A single glutamate stood out on the chosen face of VspR, a transcriptional regulator from Gammaproteobacteria. It was the only acidic residue in a largely helical site otherwise rich in leucines, glutamines and lysines. The binder was a 63-residue miniprotein with two helices. All structures here were computed, and every effect on binding is a judgment from a model's assessment of the interface, not a measurement.

Target sequence: MSQKVNMNVFLHAILVIKQMDDFSVIEAKDALLREHAEFTDSTEARKFIYRQLLRGVDKGLLKRTDLVDDGIKNVLYSKTEKFFASTIVPMKRGDKQKKSSSPKIIKQAPKTINYKALLEKELMTYEIDLNASIEEANEYKRLSSRFPELKEKLQQHQLQTKNQSVQLLGKVHALQKLLGYTVTGYQPC

Starting binder: NSSSAEEQERQLKERLRRRLRMLKRRMKETLRRMAGSSKSARRRVRRRYNREIRWVEAILDTF

Co-folded model of the target and the binder:
Amino acid sequence: MSQKVNMNVFLHAILVIKQMDDFSVIEAKDALLREHAEFTDSTEARKFIYRQLLRGVDKGLLKRTDLVDDGIKNVLYSKTEKFFASTIVPMKRGDKQKKSSSPKIIKQAPKTINYKALLEKELMTYEIDLNASIEEANEYKRLSSRFPELKEKLQQHQLQTKNQSVQLLGKVHALQKLLGYTVTGYQPC
Amino acid sequence: NSSSAEEQERQLKERLRRRLRMLKRRMKETLRRMAGSSKSARRRVRRRYNREIRWVEAILDTF
């Protein structure tokens, strides 16, 4: 029997109605901005659809393909066998509100703290910051090549940004160790 | 100060190169120890090492 799977109404529009496959986050964001008046801010639309795509991957409906060419990441999302075997049911925000009215007011203590989810969120933040820091360092390198008279002025910025990249890499590594993403059986102990 | 910045940059680059060599060596040795493991298990290990290797290489490319 086909299984029913709930899906956010906007992700459903992208995957089922528009039949998009093998697409980037940017392509999904552009579709949202063009077709849905609820999305007016490009950055927020990208964050929203990215979270929905990750949930699709977690449910096994999508797979993520990371292509790294010349240090530039190209990430594509593709439909899986499970997607085609499932009956997709669009959901208007079950537990989620389109307009936030401060759900943070609910302050009952968690029964158990799920550190894994918190650490994964922090890991993602550090990885984004690390990529941005690497891009900044590359820009200073490009500017130094294009305008040799600026090379000395940019030297301190380049060093500072490279040190920042190494510091962020250390934070990424530490969180990967705590999350168990490092290789088992070869630890420095 | 310019001379100090150049030396700090050189030291940072060399630290990253040593780390890259160490990661590649550890990956090879770990995969050899896993000769009796499934191909999927060995592929998972290779992916985890390559994830960090790609970050180190990306930083080195900024030099």
């Amino acid at each position: 029997m086909s299984q029913k799977v709930n899906m956010n109404v906007f992700l459903h529009a992208i995957l089922v109605i528009k039949q998009m496959d093998d697409f980037s986050v940017i392509e999904a964001k552009d579709a949202l901005l063009r077709e849905h008046a609820e999305f007016t801010d490009s950055t927020e639309a990208r964050k929203f659809i990215y979270r929905q795509l990750l949930r699709g991957v977690d449910k096994g409906l999508l797979k993520r393909t990371d292509l790294v060419d010349d240090g530039i990441k190209n990430v594509l999302y593709s439909k899986t066998e499970k997607f085609f075997a499932s009956t997709i049911v669009p959901m208007k925000r079950g537990d989620k509100q389109k307009k936030s009215s401060s759900p943070k007011i609910i302050k009952q203590a968690p029964k158990t703290i799920n550190y894994k989810a918190l650490l994964e969120k922090e890991l993602m933040t550090y990885e984004i910051d690390l990529n941005a820091s690497i891009e900044e360092a590359n820009e200073y390198k490009r500017l130094s090549s294009r305008f040799p008279e600026l090379k000395e002025k940019l030297q301190q910025h380049q060093l500072q940004t490279k040190n920042q990249s190494v510091q962020l890499l250390g934070k990424v590594h530490a969180l990967q160790k705590l999350l168990g993403y490092t290789v088992t059986g070869y630890q420095p102990c | 100060n310019s001379s100090s910045a150049e030396e700090q940059e050189r030291q940072l680059k060399e630290r990253l190169r040593r780390r890259l060599r160490m990661l590649k060596r550890r990956m090879k040795e770990t995969l050899r120890r896993m000769a009796g493991s499934s191909k999927s298990a060995r592929r998972r290990v290779r992916r985890r090492y390559n994830r960090e290797i790609r970050w180190v290489e990306a930083i080195l490319d900024t030099f």

Numbers above 63 always denote target residues, and lower ones belong to the binder unless stated otherwise. At the start, the binder's first helix laid Ala5, Gln8, Leu12 and Leu16 along the target from Gln155 to Val166, with Glu9 forming a salt bridge to Lys162. On the second helix, Arg51 paired with the lone glutamate, Glu127, while Trp55 and Ile59 covered a hydrophobic patch around Ile134 and Leu169. Each mutant was made from the best design so far and compared with it.

Gln8→Met with Asp61→Pro gave a large predicted loss. Methionine touched Leu159 as glutamine had, and residue 61 kept its backbone hydrogen bond to Lys141. However, the binder shifted, Leu12 left Lys162 and Val166, and the Arg51 salt bridge broke. Proline's rigid ring may have distorted the end of the second helix, though neither substitution was tested alone.

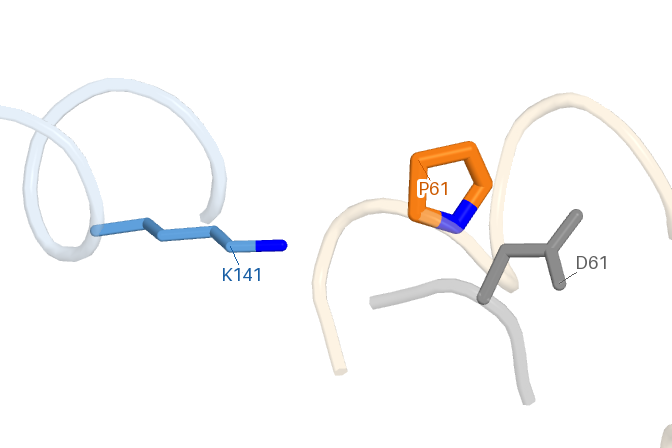
Asp61→Pro beside Lys141, with the old side chain in gray, the new one in orange and the target in blue. The close-ups each come from a single predicted structure, whose polar contacts are dashed; some don't hold up in repeat predictions, and the text doesn't count them.

Glu6→Arg with Phe63→Leu was strongly disfavored by the calculation. Glu6 had only grazed Gln155, whereas the terminal Phe63 had rested on Lys162 and hydrogen-bonded to Lys141 through its backbone. The mutant could not be placed reliably on the target, so there were no new contacts to distinguish the charge reversal from the loss of the ring.

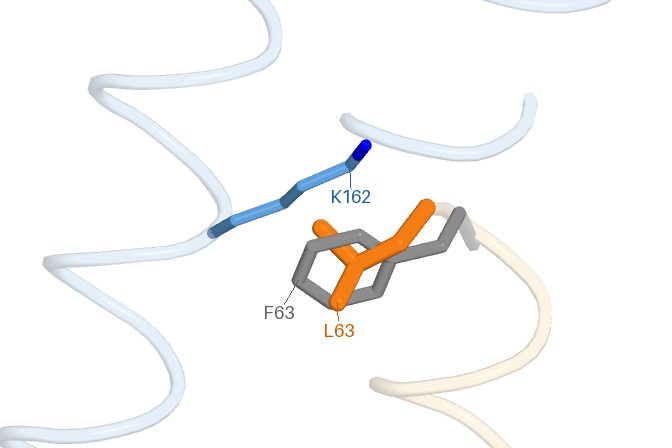
Phe63→Leu beside the target's Lys162.

Glu29→Arg with Trp55→Phe left the modelled interface about as good as before. Position 29, on the first helix, made no lasting contact either way. The smaller ring at 55 kept Glu127 and Leu130 but gave up Asn131, Ile134 and Leu169, and Val56 met Leu169 as the binder moved. Tryptophan's full reach was apparently dispensable.

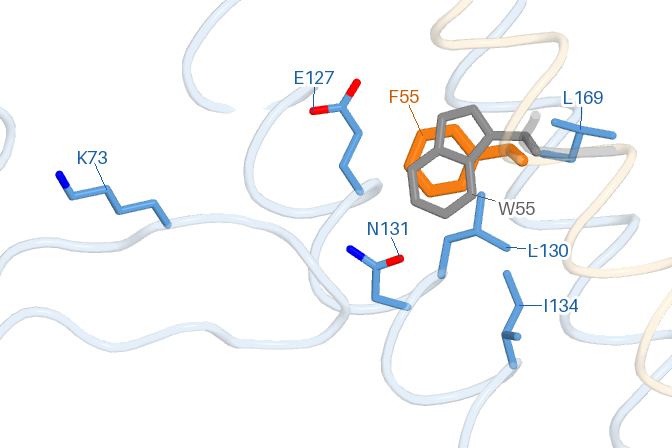
Trp55→Phe among the target's Lys73, Glu127, Leu130, Asn131, Ile134 and Leu169.

For Arg33→Thr with Tyr49→Met, the prediction hardly changed. Neither residue at 33 engaged the target, and methionine at 49, on the second helix, took over the contact with Val183 in the target's loop. Thr30 also reached that valine, while Arg48 lost a hydrogen bond to the Gly180 backbone. A flexible hydrophobic chain seemed an adequate replacement for the ring here.

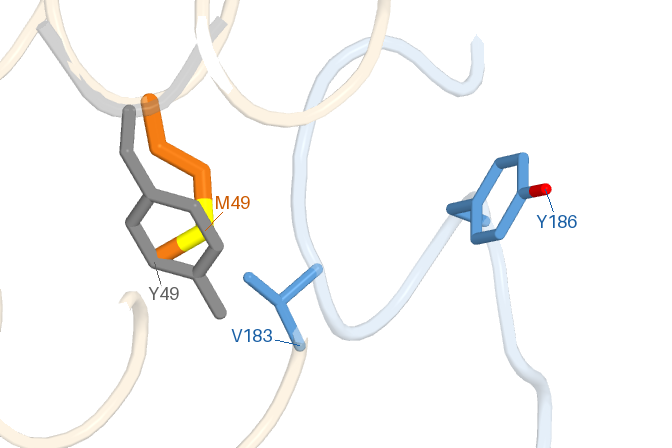
Tyr49→Met near the target's Val183 and Tyr186.

Glu29→Leu, on its own, was neutral in the calculation. Like glutamate, leucine found no steady partner, so the added hydrophobic surface had nothing on the target to bury itself against.

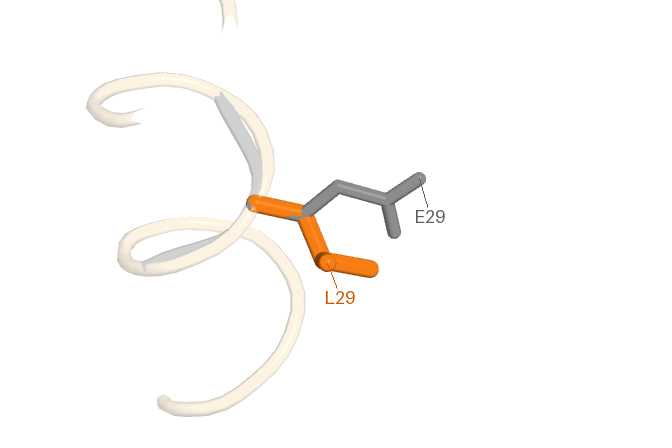
Glu29→Leu, with the old binder laid onto the new pose and no target residue close enough to draw.

Glu29→Asp made no appreciable difference to predicted binding. The shorter acid also stayed clear of the target, although elsewhere Arg48 gained Val183 and Ala58 lost Ile134. Having accepted acidic, basic and hydrophobic side chains, position 29 looked like a bystander.

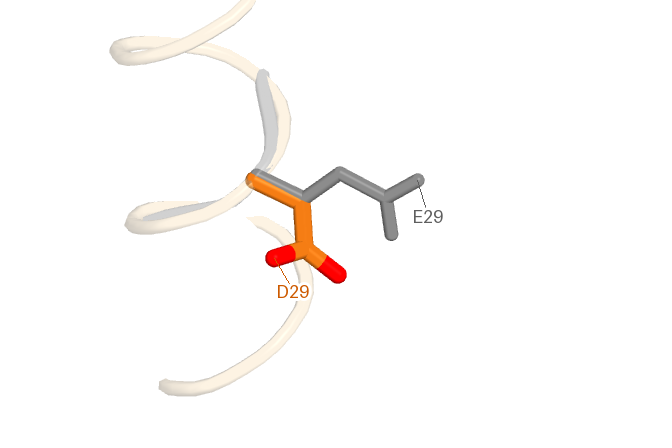
Glu29→Asp, overlaid in the new pose, with no target residue near enough to show.

With Ala5→Ile and Asp61→Gly, the modelled interface improved, and this mutant became the best design so far. Alanine had reached only Gln155, but isoleucine spread across Gln155, Gln156 and Leu159. Gly61 preserved the hydrogen bond to Lys141, which needed only backbone. The pose shifted, and Arg48 let go of Gly180. Better nonpolar packing at the start of the first helix was a plausible cause, although glycine's flexibility may have contributed.

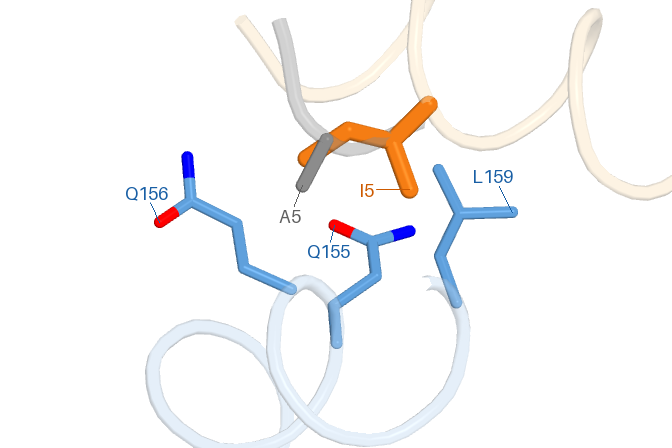
Ala5→Ile against the target's Gln155, Gln156 and Leu159.

Leu16→Ala with Phe63→Tyr was predicted to bind much more weakly. Alanine no longer reached Val166, and as the binder moved, Leu12 and Ile59 lost that valine too. Tyr63 stayed on Lys162 but lacked the backbone bond to Lys141. New contacts, Arg44 with Leu76 and a salt bridge from Arg47 to Asp69, did not compensate. Uncovering Val166 probably mattered, but the tyrosine could not be cleared of blame.

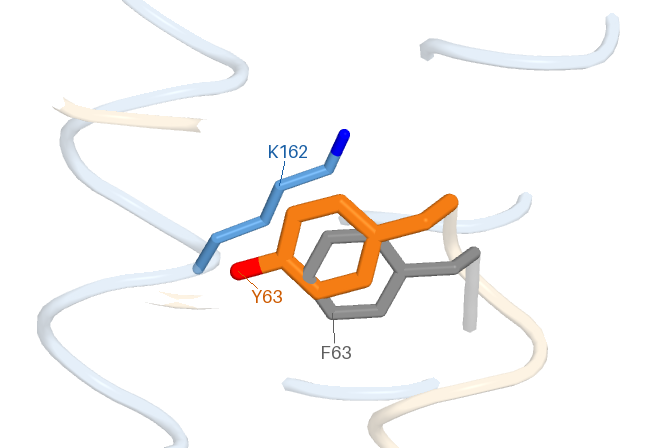
Phe63→Tyr beside the target's Lys162.

Glu9→Val with Trp55→Leu made the modelled interface deteriorate sharply. Valine kept a contact with Leu159 but could not form the salt bridge to Lys162. Leucine held only Leu169, abandoning Glu127, Leu130, Asn131 and Ile134. In the shifted pose, Ala58 also lost Ile134 and Ile59 lost Val166. Both helices had given something up, so the missing charge, the missing ring or both could have been responsible.

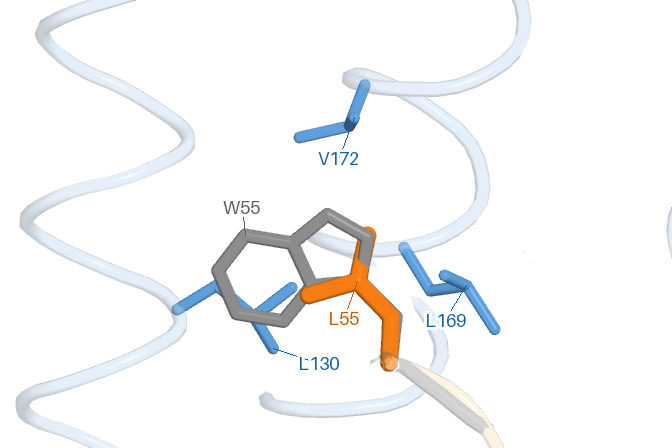
Trp55→Leu, overlaid in the new pose, near the target's Leu130, Leu169 and Val172.

Arg44→Met brought neither a predicted gain nor a loss. Arginine, on the second helix, had had no steady partner, whereas methionine touched Leu67, outside the main site. The binder shifted and Arg48 recovered its bond to Gly180, but these peripheral additions seemed to count for little.

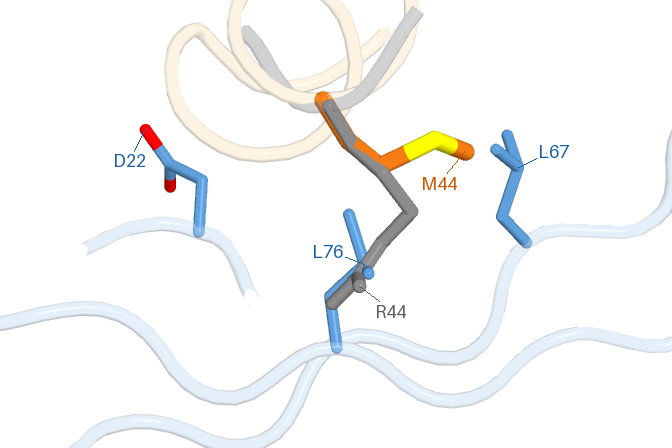
Arg44→Met, overlaid in the new pose, near the target's Asp22, Leu67 and Leu76.

Ile5→Arg with Arg43→Pro was predicted to impair binding. Arg5 still lay on Gln156 and Leu159 but lost Gln155. Arg43 had merely brushed the target's Ser24 and Leu76, and proline made no steady contact. Elsewhere, Arg19 gained a hydrogen bond to His173, while Glu52 lost its own and Ile59 left Val166. Either a poorer fit at position 5 or proline's disruption of the second helix could explain the result.

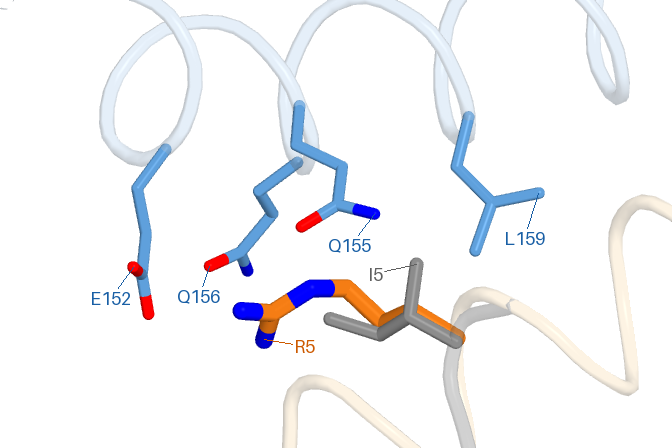
Ile5→Arg, overlaid in the new pose, with the target's Glu152, Gln155, Gln156 and Leu159.

Arg19→Phe produced a predicted gain and was carried forward. Arginine, midway along the first helix, had scarcely met His173, but phenylalanine packed against both His173 and Leu169. A neutral ring presumably suited this leucine and imidazole surface better than a flexible cation did. The binder resettled, with Tyr49 bonding to the Thr182 backbone, Trp55 leaving Leu169, Ile59 leaving Val166, and Arg26 coming close to the like-charged Lys177. As the only substitution, Phe19 could be credited with the net improvement.

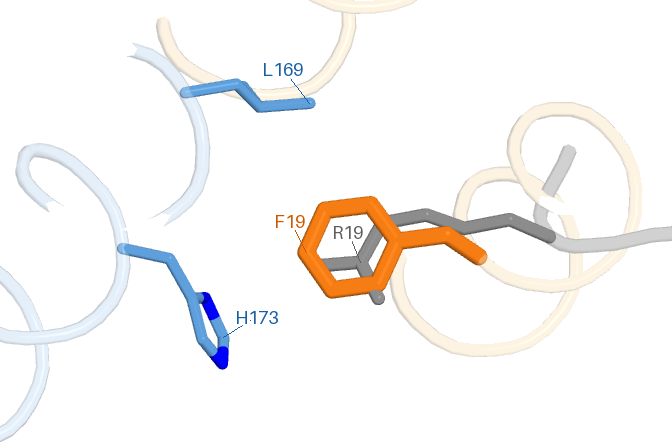
Arg19→Phe against the target's Leu169 and His173.

The calculation favored Trp55→Tyr with Val56→Thr, making this the best design so far. Tryptophan had by now been hydrogen-bonding to Glu127. Tyrosine kept such a bond and the packing on Glu127 and Leu130, while releasing Asn131 and Ile134. Thr56 sat on Leu169 just as the similarly shaped valine had. Further along, Arg48 packed against Gln176 and formed hydrogen bonds to it. A slimmer ring that still offered the glutamate a donor may have let the helix seat better, but threonine's share remained unknown.

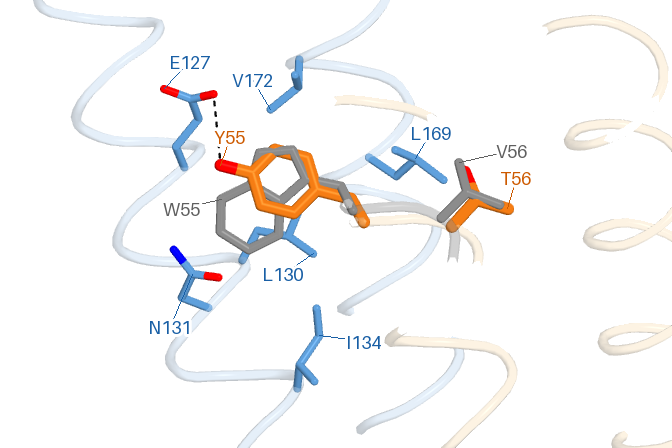
Trp55→Tyr and Val56→Thr with the target's Glu127, Leu130, Asn131, Ile134, Leu169 and Val172.

Glu9→Asp with Tyr55→His was predicted to bind more weakly. Aspartate retained the salt bridge to Lys162 but no longer packed against it. Histidine likewise kept the hydrogen bond to Glu127 and the Leu130 contact, but lost the packing on Glu127. Arg48 and Glu52 also lost their hydrogen bonds to Gln176. Keeping polar pairings with smaller side chains was apparently not enough, though the two effects could not be separated.

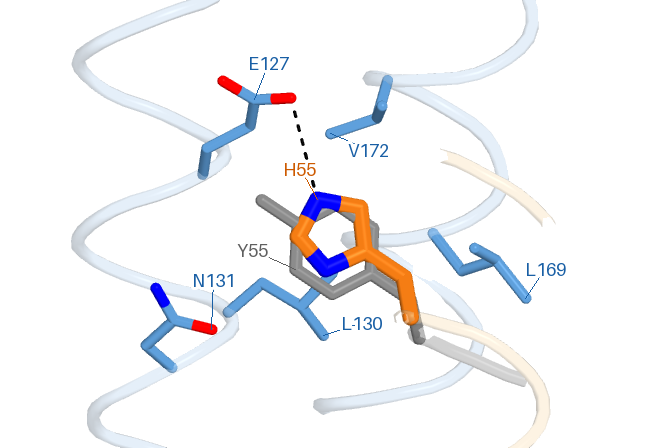
Tyr55→His with the target's Glu127, Leu130, Asn131, Leu169 and Val172.

Glu6→Asp left predicted binding essentially unchanged. Aspartate hydrogen-bonded to Gln155, which glutamate had only skimmed. At the rim of the interface, such a bond probably competes with water and offers little net benefit.

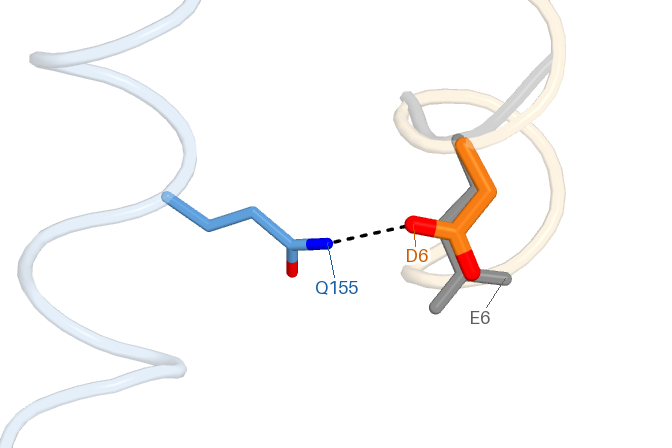
Glu6→Asp, overlaid in the new pose, beside the target's Gln155.

Met22→Gln had no clear effect on the modelled interface. Methionine, a turn beyond Phe19, had made only glancing contact with His173, and glutamine made no steady contact, so there seems to have been little to lose.

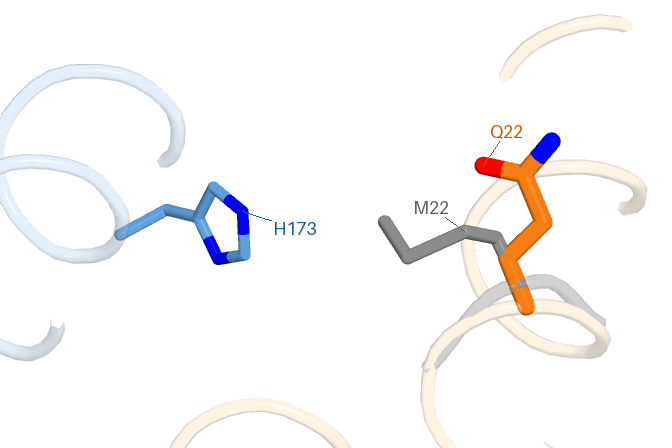
Met22→Gln near the target's His173.

Ala58→Pro was predicted to impair binding severely. Proline still touched Ile134, but the binder moved, Phe19 left Leu169 and His173 for Tyr186, and Arg48 lost its backbone bond to Gln176. Proline lacks the amide hydrogen that a helix needs, so it probably bent the second helix and displaced contacts far from the substitution itself.

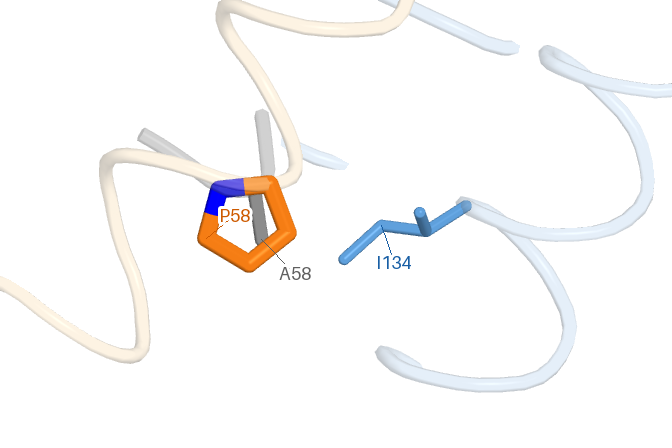
Ala58→Pro, overlaid in the new pose, beside the target's Ile134.

The best design overall combined Ala5→Ile, Arg19→Phe, Trp55→Tyr, Val56→Thr and Asp61→Gly. Its interface was modelled with confidence, and it was predicted to bind far better than the starting design.

Final binder: NSSSIEEQERQLKERLRRFLRMLKRRMKETLRRMAGSSKSARRRVRRRYNREIRYTEAILGTF

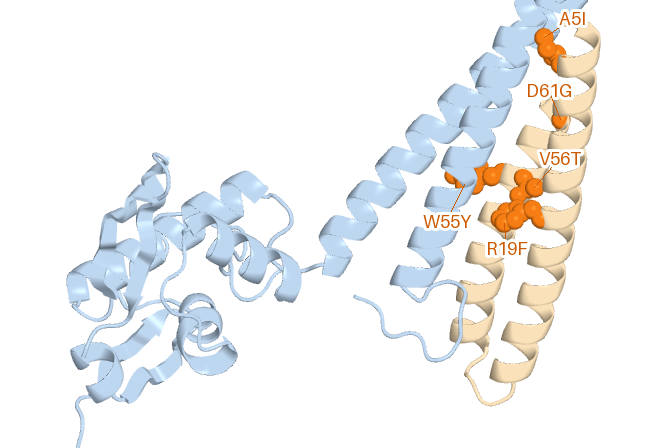
The whole final complex, with the target in pale blue, the binder in pale orange and the side chains that differ from the start as orange spheres.

Taken together, the predictions favored nonpolar cover along the target helix running from Gln155 to His173. That meant isoleucine at binder position 5 over Leu159, leucines at 12 and 16 with Ile59 around Val166, and above all phenylalanine at 19 against Leu169 and His173. Position 55 did best with an aromatic ring able to donate a hydrogen bond to Glu127, with threonine beside it at 56. The favored design also kept Glu9 against Lys162, Arg51 against Glu127, Arg48 and Glu52 around Gln176, and Phe63 on Lys162, while position 61 needed only its backbone for Lys141. Most of these preferences came from paired substitutions or retained contacts, and so were less certain than the one at 19.

The calculations disfavored every mutant with a proline in the second helix, as well as the pairs that shortened Glu9 or Leu16 or replaced Phe63. Substitutions at 22, 29, 33 and 44, and an extra hydrogen bond at the rim, offered no predicted benefit.